# Shaping a minibinder against a FAS1 domain protein

A methionine sits in a small hydrophobic patch on the target, a FAS1 domain-containing protein from Hymenobacteraceae. A proline lies next to it, and charged and polar side chains line the surrounding helices. The binder facing this surface is a helical minibinder of 63 residues.

Target sequence: MCLWGQLRTDAQSLTAKLAATASITNQSLGEGIAQKNQLLLDMVTKAGLMPILSNGEEYTLFAPSASALTHHQNDSPDQLKTYLEQHIVKGSLTTEDLKDGADLKTINGNSLRICRKKGELLVSGVKLAKSDQRYLNGVWHQLNGSFQASKSTF

Starting binder: SPLIPDERYLQILGEQLRTFMADPEATRRAKRFMANVVLSQIERYGLDGTALEAEARRALRAV

Predicted complex (target, then binder):
Amino acid sequence: MCLWGQLRTDAQSLTAKLAATASITNQSLGEGIAQKNQLLLDMVTKAGLMPILSNGEEYTLFAPSASALTHHQNDSPDQLKTYLEQHIVKGSLTTEDLKDGADLKTINGNSLRICRKKGELLVSGVKLAKSDQRYLNGVWHQLNGSFQASKSTF
Amino acid sequence: SPLIPDERYLQILGEQLRTFMADPEATRRAKRFMANVVLSQIERYGLDGTALEAEARRALRAV
């Protein structure tokens, strides 16, 4: 099996060892979802979003907390897609890239406002519980909640 | 088990699998990952015996 096709191919000894000491994980965001959170995996799969999170283009995932996800676990596929796409931004954005007063455009066209005050970083009013978790195809920021989505599209 | 699955959910799962399998830039690892995700959903929702299960198992044999 070729396990290294997406991970810097041709690494056979020293190069693979050096890459393994970097902060980049050996997983895509989609693989990380499958390993970290079964409810999020179920929801991402129902929303049809695994392809964009598991391939070569880079994204930033602002992952909802486990408790926030339970409020949406019975949403329809279309409602899940709208909710989850609000948490995904194109490009690999670390906290250093998140400037105070900036607006990030999510993949479904919504806006996330960045606010920094007294050492606190808020994304659309939500704190990060754990940030800057690097993956092969992007960055994972763990939210301490989720972004406010409509309980319905109306 | 004899389930009458939600056709929309089966369609969404199948389309994701076919997207990976048809993508020339997707690695064998990514294709195997998506097929295994589909099989995990088959198991989770009792969708064994469906055409989708057969498709996912064929995809694993092909990669």
């Amino acid at each position: 099996m070729c396990l290294w096709g997406q991970l810097r191919t041709d690494a056979q000894s020293l190069t693979a060892k050096l890459a393994a000491t970097a902060s980049i994980t050996n997983q895509s965001l989609g693989e990380g979802i499958a390993q970290k959170n079964q409810l999020l995996l179920d929801m991402v799969t129902k929303a049809g979003l695994m392809p964009i999170l598991s391939n070569g283009e880079e994204y930033t995932l602002f992952a909802p907390s486990a408790s926030a996800l339970t409020h949406h676990q019975n949403d329809s596929p279309d409602q899940l897609k709208t909710y989850l796409e609000q948490h995904i931004v194109k490009g690999s954005l670390t906290t250093e890239d998140l400037k105070d007063g900036a607006d990030l455009k999510t993949i479904n066209g919504n806006s996330l406002r960045i606010c920094r005050k007294k050492g606190e970083l808020l994304v659309s009013g939500v704190k990060l519980a754990k940030s800057d978790q690097r993956y092969l195809n992007g960055v994972w920021h763990q939210l301490n909640g989720s972004f406010q989505a409509s309980k319905s599209t109306f | 088990s004899p389930l009458i699955p939600d056709e929309r959910y089966l369609q969404i799962l199948g389309e994701q699998l076919r997207t990976f399998m048809a993508d020339p830039e997707a690695t064998r690892r990514a294709k195997r990952f998506m097929a295994n995700v589909v099989l995990s959903q088959i198991e989770r929702y009792g969708l064994d015996g469906t055409a989708l299960e057969a498709e996912a198992r064929r995809a694993l044999r092909a990669v």

All structures and binding outcomes here are computed from models of the complex, and none is measured.

In the starting model, that methionine, target M50, meets binder F20 from helix 1 and F33 and M34 from helix 2. Binder Q16 hydrogen-bonds to the target backbone, while binder R8, R29 and R44 pair with target D78, E31 and D42, respectively. Each variant adds one mutation to the reference, meaning the best design so far.

## The end of helix 2 and the flank of helix 1

Binder Y45→F is predicted to improve binding. The tyrosine hydrogen-bonds to target K46, whereas the phenylalanine, lacking the hydroxyl, only grazes target D42. Losing a hydrogen bond does not explain a gain, although a hydroxyl can cost more to remove from water than its bond repays. F45 is carried forward in the new reference.

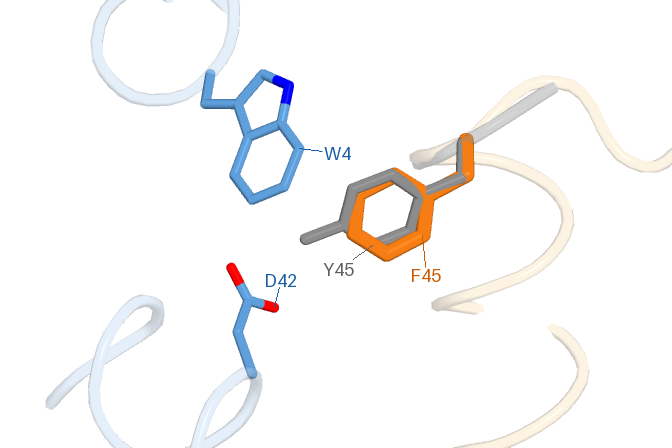
Binder Y45→F near target W4 and D42, with the old binder laid onto the new pose, the old side chain gray, the new one orange and target residues blue. The close-ups each come from a single predicted structure, whose polar contacts are dashed; the text goes by what most predictions agree on, which may be fewer bonds.

The predicted affinity with binder R44→W trails that of the reference. Arginine lies against target Q38 and forms a salt bridge with D42. Tryptophan does neither, and the binder shifts so that W44 brushes target A11 and binder E43 rests against it. A hydrogen bond from binder Y9 to target T45 also disappears. The new contacts appear to be a poor trade, and R44 stays.

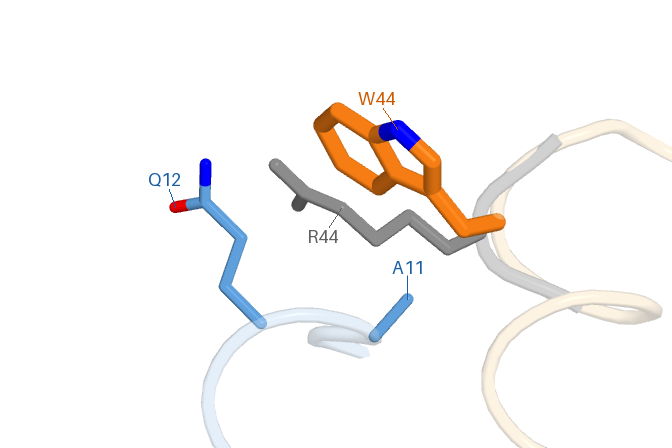
Binder R44→W beside target A11 and Q12, with the old binder overlaid on the new pose.

Set against the reference, binder I12→E is predicted to underperform by a wide margin. Isoleucine in helix 1 rests on the ring of target P77. Glutamate gives this up for glancing contacts with target T45, K46 and G48, and binder Y9 loses its bond to T45. The likely cost is a charge placed where nonpolar surfaces had met.

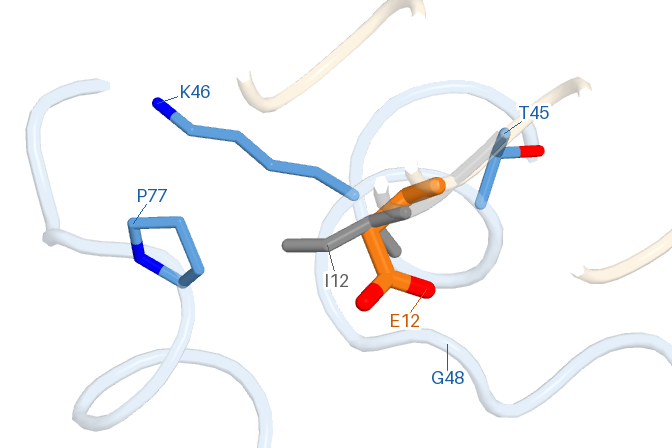
Binder I12→E among target T45, K46, G48 and P77.

## Along helix 2

The binder R29→Q variant is modelled to bind about as strongly as the reference. Glutamine keeps the arginine's hydrogen bond to the backbone of target N26 and replaces the salt bridge to target E31 with a hydrogen bond and close packing. A positive charge therefore looks unnecessary here. With no gain, the reference keeps R29.

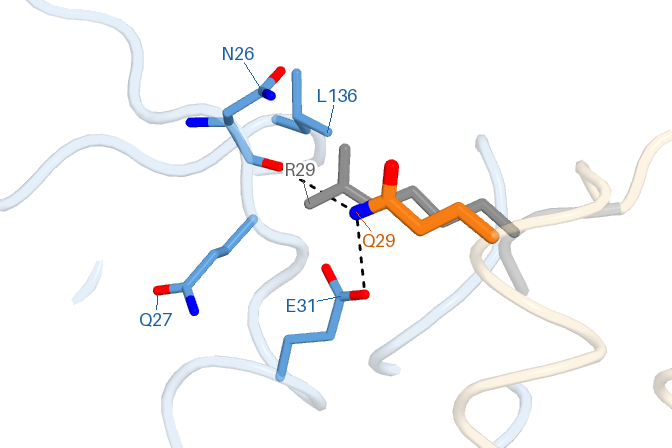
Binder R29→Q with target N26, Q27, E31 and L136.

Binder R44→M is expected to impair binding. Methionine is long and flexible like arginine, but it only skims target Q38 and D42 and has no charge to offer the aspartate. The bond between binder Y9 and target T45 is lost as well. Reach alone appears insufficient at this position.

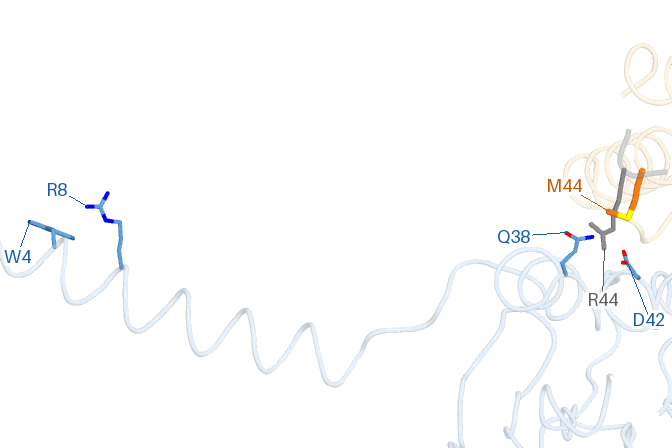
Binder R44→M near target W4, R8, Q38 and D42.

The modelled affinity with binder F33→W falls far below that of the reference. Phenylalanine nestles among target G30, E31, A34, M50 and S54. Tryptophan still meets G30, E31 and S54 but loses A34 and M50, the most hydrophobic members of that group. The larger ring probably cannot settle into the same hollow, so even a swap between aromatics is costly.

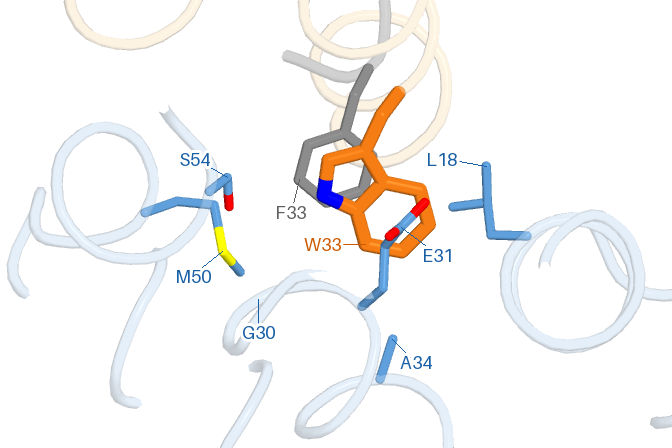
Binder F33→W amid target G30, E31, A34, M50 and S54.

Compared with the reference, binder R44→V is computed to fare much worse. Valine makes no lasting contact with the target, so both the packing on target Q38 and the salt bridge to D42 vanish, along with binder Y9's bond to target T45. This side chain seems to lack both the length and the charge that the position calls for.

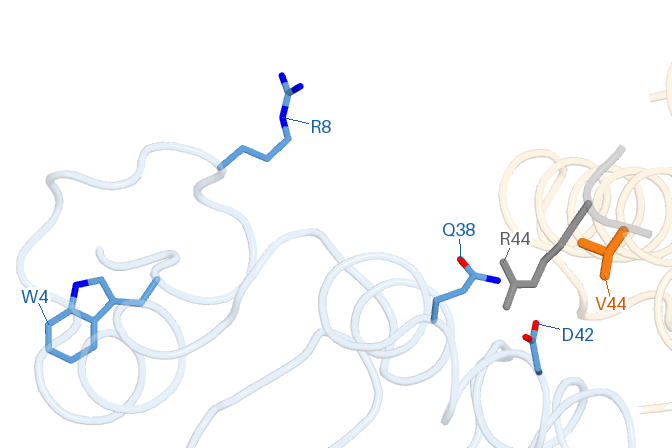
Binder R44→V shown with target W4, R8, Q38 and D42.

The binder R44→I variant is expected to bind less strongly than the reference. Isoleucine just reaches target Q38 and D42, without a salt bridge. Binder I4 gains contact with target P77, while binder Y9 again loses its hydrogen bond. The penalty is milder than with valine, but every replacement tried for R44 removes the charge pair and ranks lower, which suggests that the pair matters.

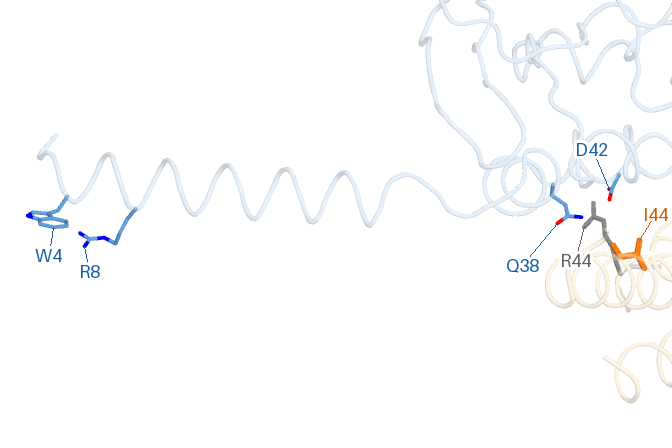
Binder R44→I alongside target W4, R8, Q38 and D42.

Binder V37→E is predicted to impair binding severely. Valine sits in light contact with target L41, T45 and M50, while glutamate presses against L41. Binder I12 picks up target K46, but binder T19 and F20 lose their packing on target P51 and M50, respectively, and Y9's hydrogen bond goes too. A carboxylate on this largely nonpolar surface probably unsettles helix 1 as well as its own surroundings.

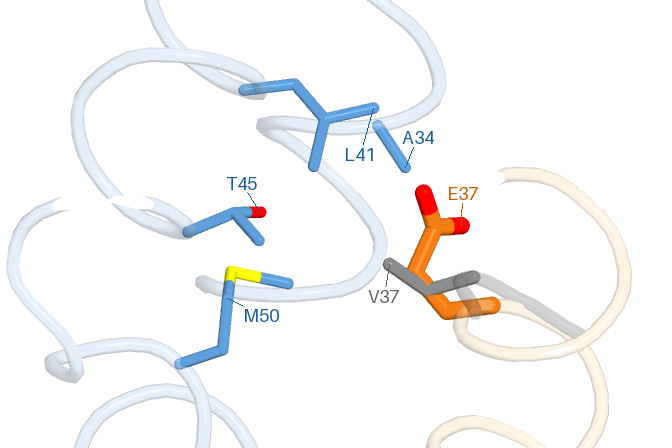
Binder V37→E facing target A34, L41, T45 and M50.

## Helix 3, the loops and the middle of helix 1

The predicted affinity with binder T50→P exceeds that of the reference. Neither side chain at this helix 3 position holds a contact with the target, so the effect looks indirect. Binder L3, I4 and F45 now lie against target N74, P77 and D42, respectively. Proline restricts the backbone and may help seat the binder. The bond from binder Y9 to target T45 is lost here too, so its loss alone is unlikely to explain the earlier setbacks. P50 joins F45 in the reference.

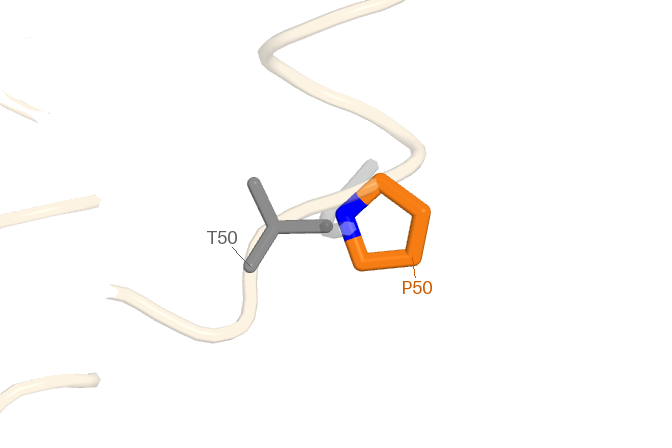
Binder T50→P, with no target residue near enough to be drawn.

Against this new reference, binder L13→Q ranks far lower in predicted binding. Leucine touches target T45 only lightly. Glutamine forms a hydrogen bond to that residue's backbone, but binder Y9 no longer packs against T45. The added bond may fail to repay the cost of enclosing a polar amide where a nonpolar side chain had been.

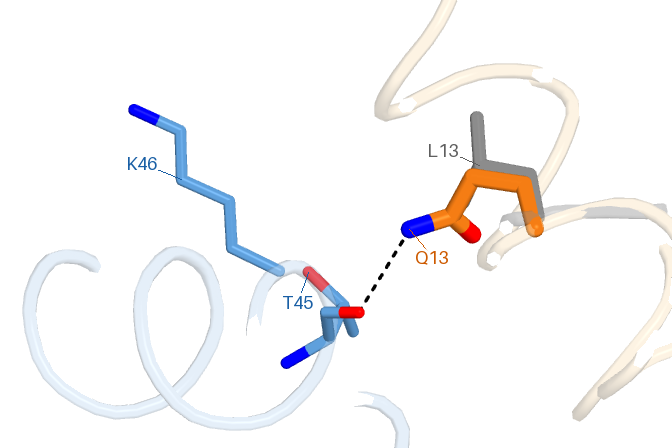
Binder L13→Q next to target T45 and K46.

The binder L3→R variant is computed to bind about as well as the reference. Leucine, in the N-terminal loop, leans on target N74, whereas arginine finds no stable partner. That peripheral contact evidently contributes little, and L3 is retained.

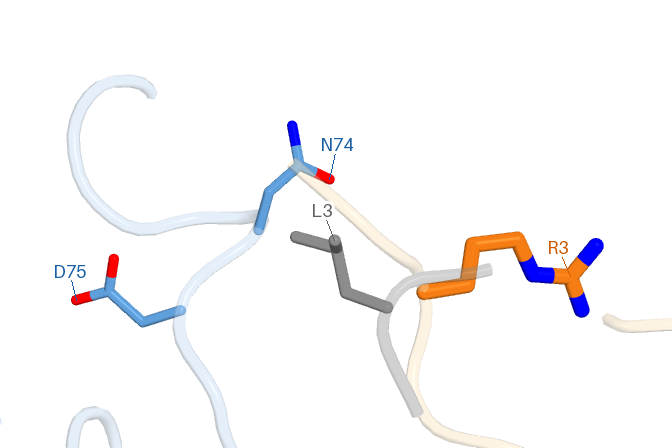
Binder L3→R near target N74 and D75.

Binder E25→N is predicted to make little or no difference to binding. The loop glutamate has only a faint contact with target N55, and asparagine has no persistent one. There seems to be little at stake in removing this charge, and the reference stands.

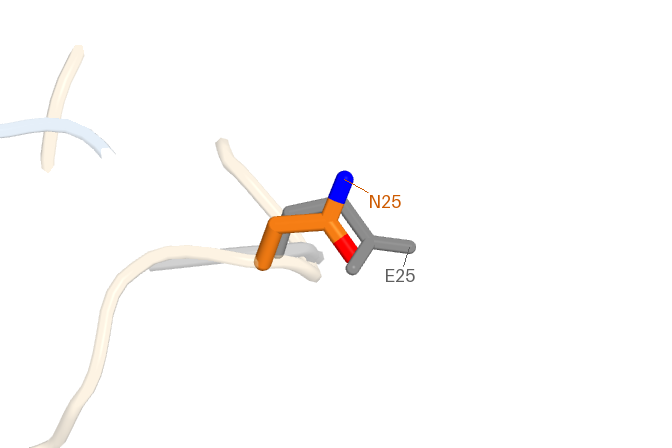
Binder E25→N, with no target residue within drawing distance.

The computed affinity with binder L13→V roughly equals that of the reference. Valine, like leucine, grazes target T45. Nearby contacts rearrange: binder I12 and Q41 gain packing on target K46 and T45, respectively, as binder F45 and Y9 lose theirs. Because Y9 loses the same contact with either valine or glutamine at position 13, polarity is the more plausible cause of glutamine's penalty. L13 stays.

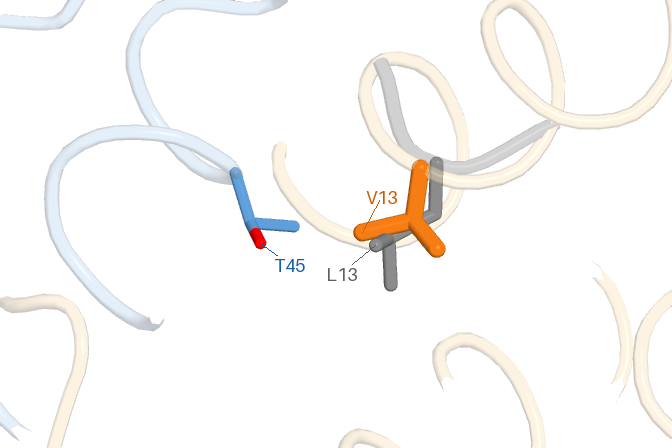
Binder L13→V beside target T45.

## Around the hydrophobic patch

Relative to the reference, binder Q41→E is predicted to underperform. Glutamine hydrogen-bonds to target D42. Glutamate has nearly the same shape but brings a negative charge close to that aspartate, and binder R44 loses its packing on D42. Repulsion is the likely cause, consistent with the preference for arginine at binder position 44.

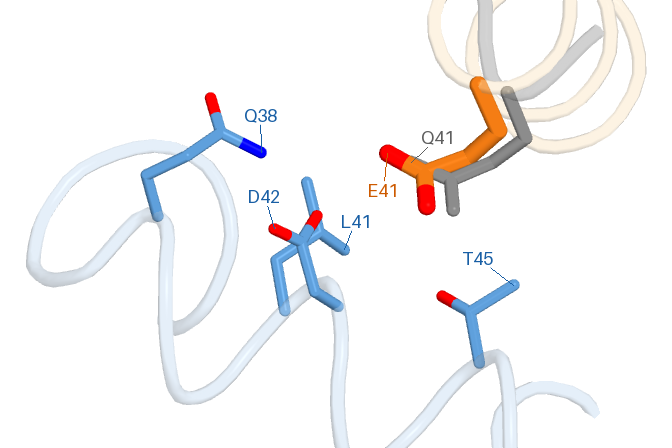
Binder Q41→E with target Q38, L41, D42 and T45.

The binder R29→V variant is expected to bind about as strongly as the reference. Valine gives up both the hydrogen bond to target N26 and the salt bridge to E31, which it merely brushes, and binder F33 loses contact with target S54. Together with the glutamine variant, this suggests that R29's polar contacts add little net benefit, perhaps because water competes for them. The mutation is not kept.

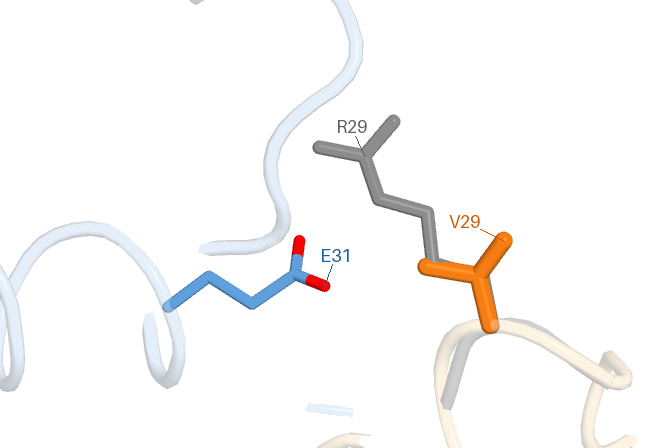
Binder R29→V near target E31, with the old binder superimposed on the new pose.

Binder M34→I leaves predicted binding essentially unchanged. In the reference, the methionine makes only slight contact with target M50, and isoleucine fits against it more fully. The closer packing brings no computed advantage, so either hydrophobic side chain seems adequate. M34 remains.

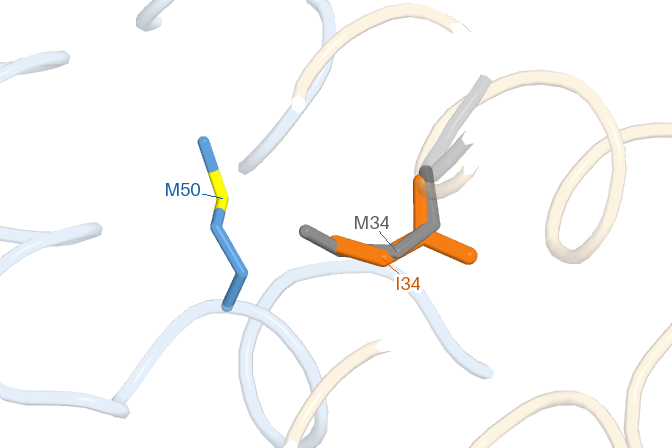
Binder M34→I against target M50.

The predicted affinity with binder Q16→M is about level with that of the reference. Glutamine hydrogen-bonds to the backbone of target T45 and M50 and lies against G48 and P51. Methionine trades those bonds for packing on T45 and P51. Binder F20 gains target N55 but loses M50, and binder T19 parts from target P51. Nonpolar contact may offset the lost bonds, and the reference keeps Q16.

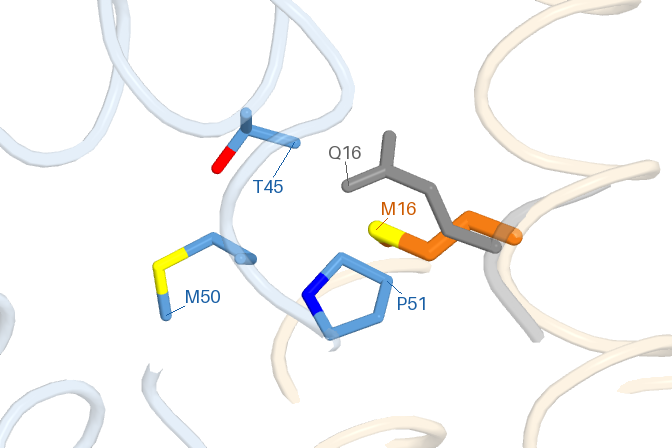
Binder Q16→M with target T45, M50 and P51, the old binder overlaid on the new pose.

## The whole interface

The best design in the series carries Y45→F and T50→P. It ranks far above the starting binder in predicted binding, and its interface is modelled with confidence.

Final binder: SPLIPDERYLQILGEQLRTFMADPEATRRAKRFMANVVLSQIERFGLDGPALEAEARRALRAV

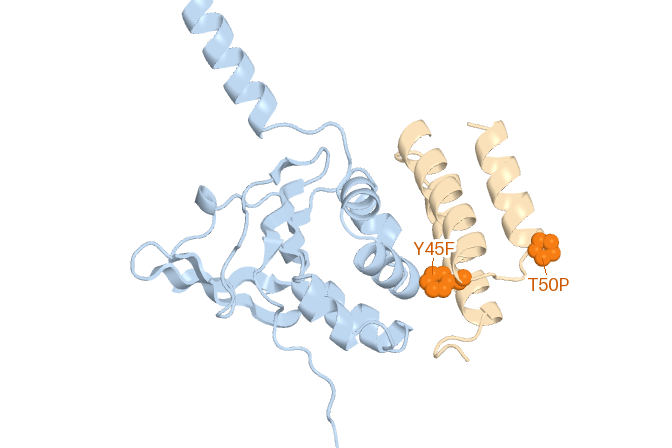
The final complex, with the target pale blue, the binder pale orange and the side chains changed by Y45→F and T50→P as orange spheres.

The predictions favor a closely fitted nonpolar center. Binder position 33 suits phenylalanine, which reaches target A34 and M50, and position 12 suits isoleucine against target P77. Valine at binder position 37 and leucine or valine at 13 are preferred over the polar replacements tried, even though their direct contacts are light.

Around target D42, the models favor arginine at binder position 44, neutral glutamine at 41, and phenylalanine over tyrosine at 45. Away from the contact surface, they prefer proline to threonine at binder position 50. Binder positions 3, 16, 25, 29 and 34 tolerate the individual mutations tried, even where a salt bridge or backbone hydrogen bond is lost.

The changes to avoid, on these predictions, are a bulkier ring at binder position 33, a negative charge at 12, 37 or 41, a polar amide at 13, and a hydrophobic replacement for the arginine that pairs with target D42.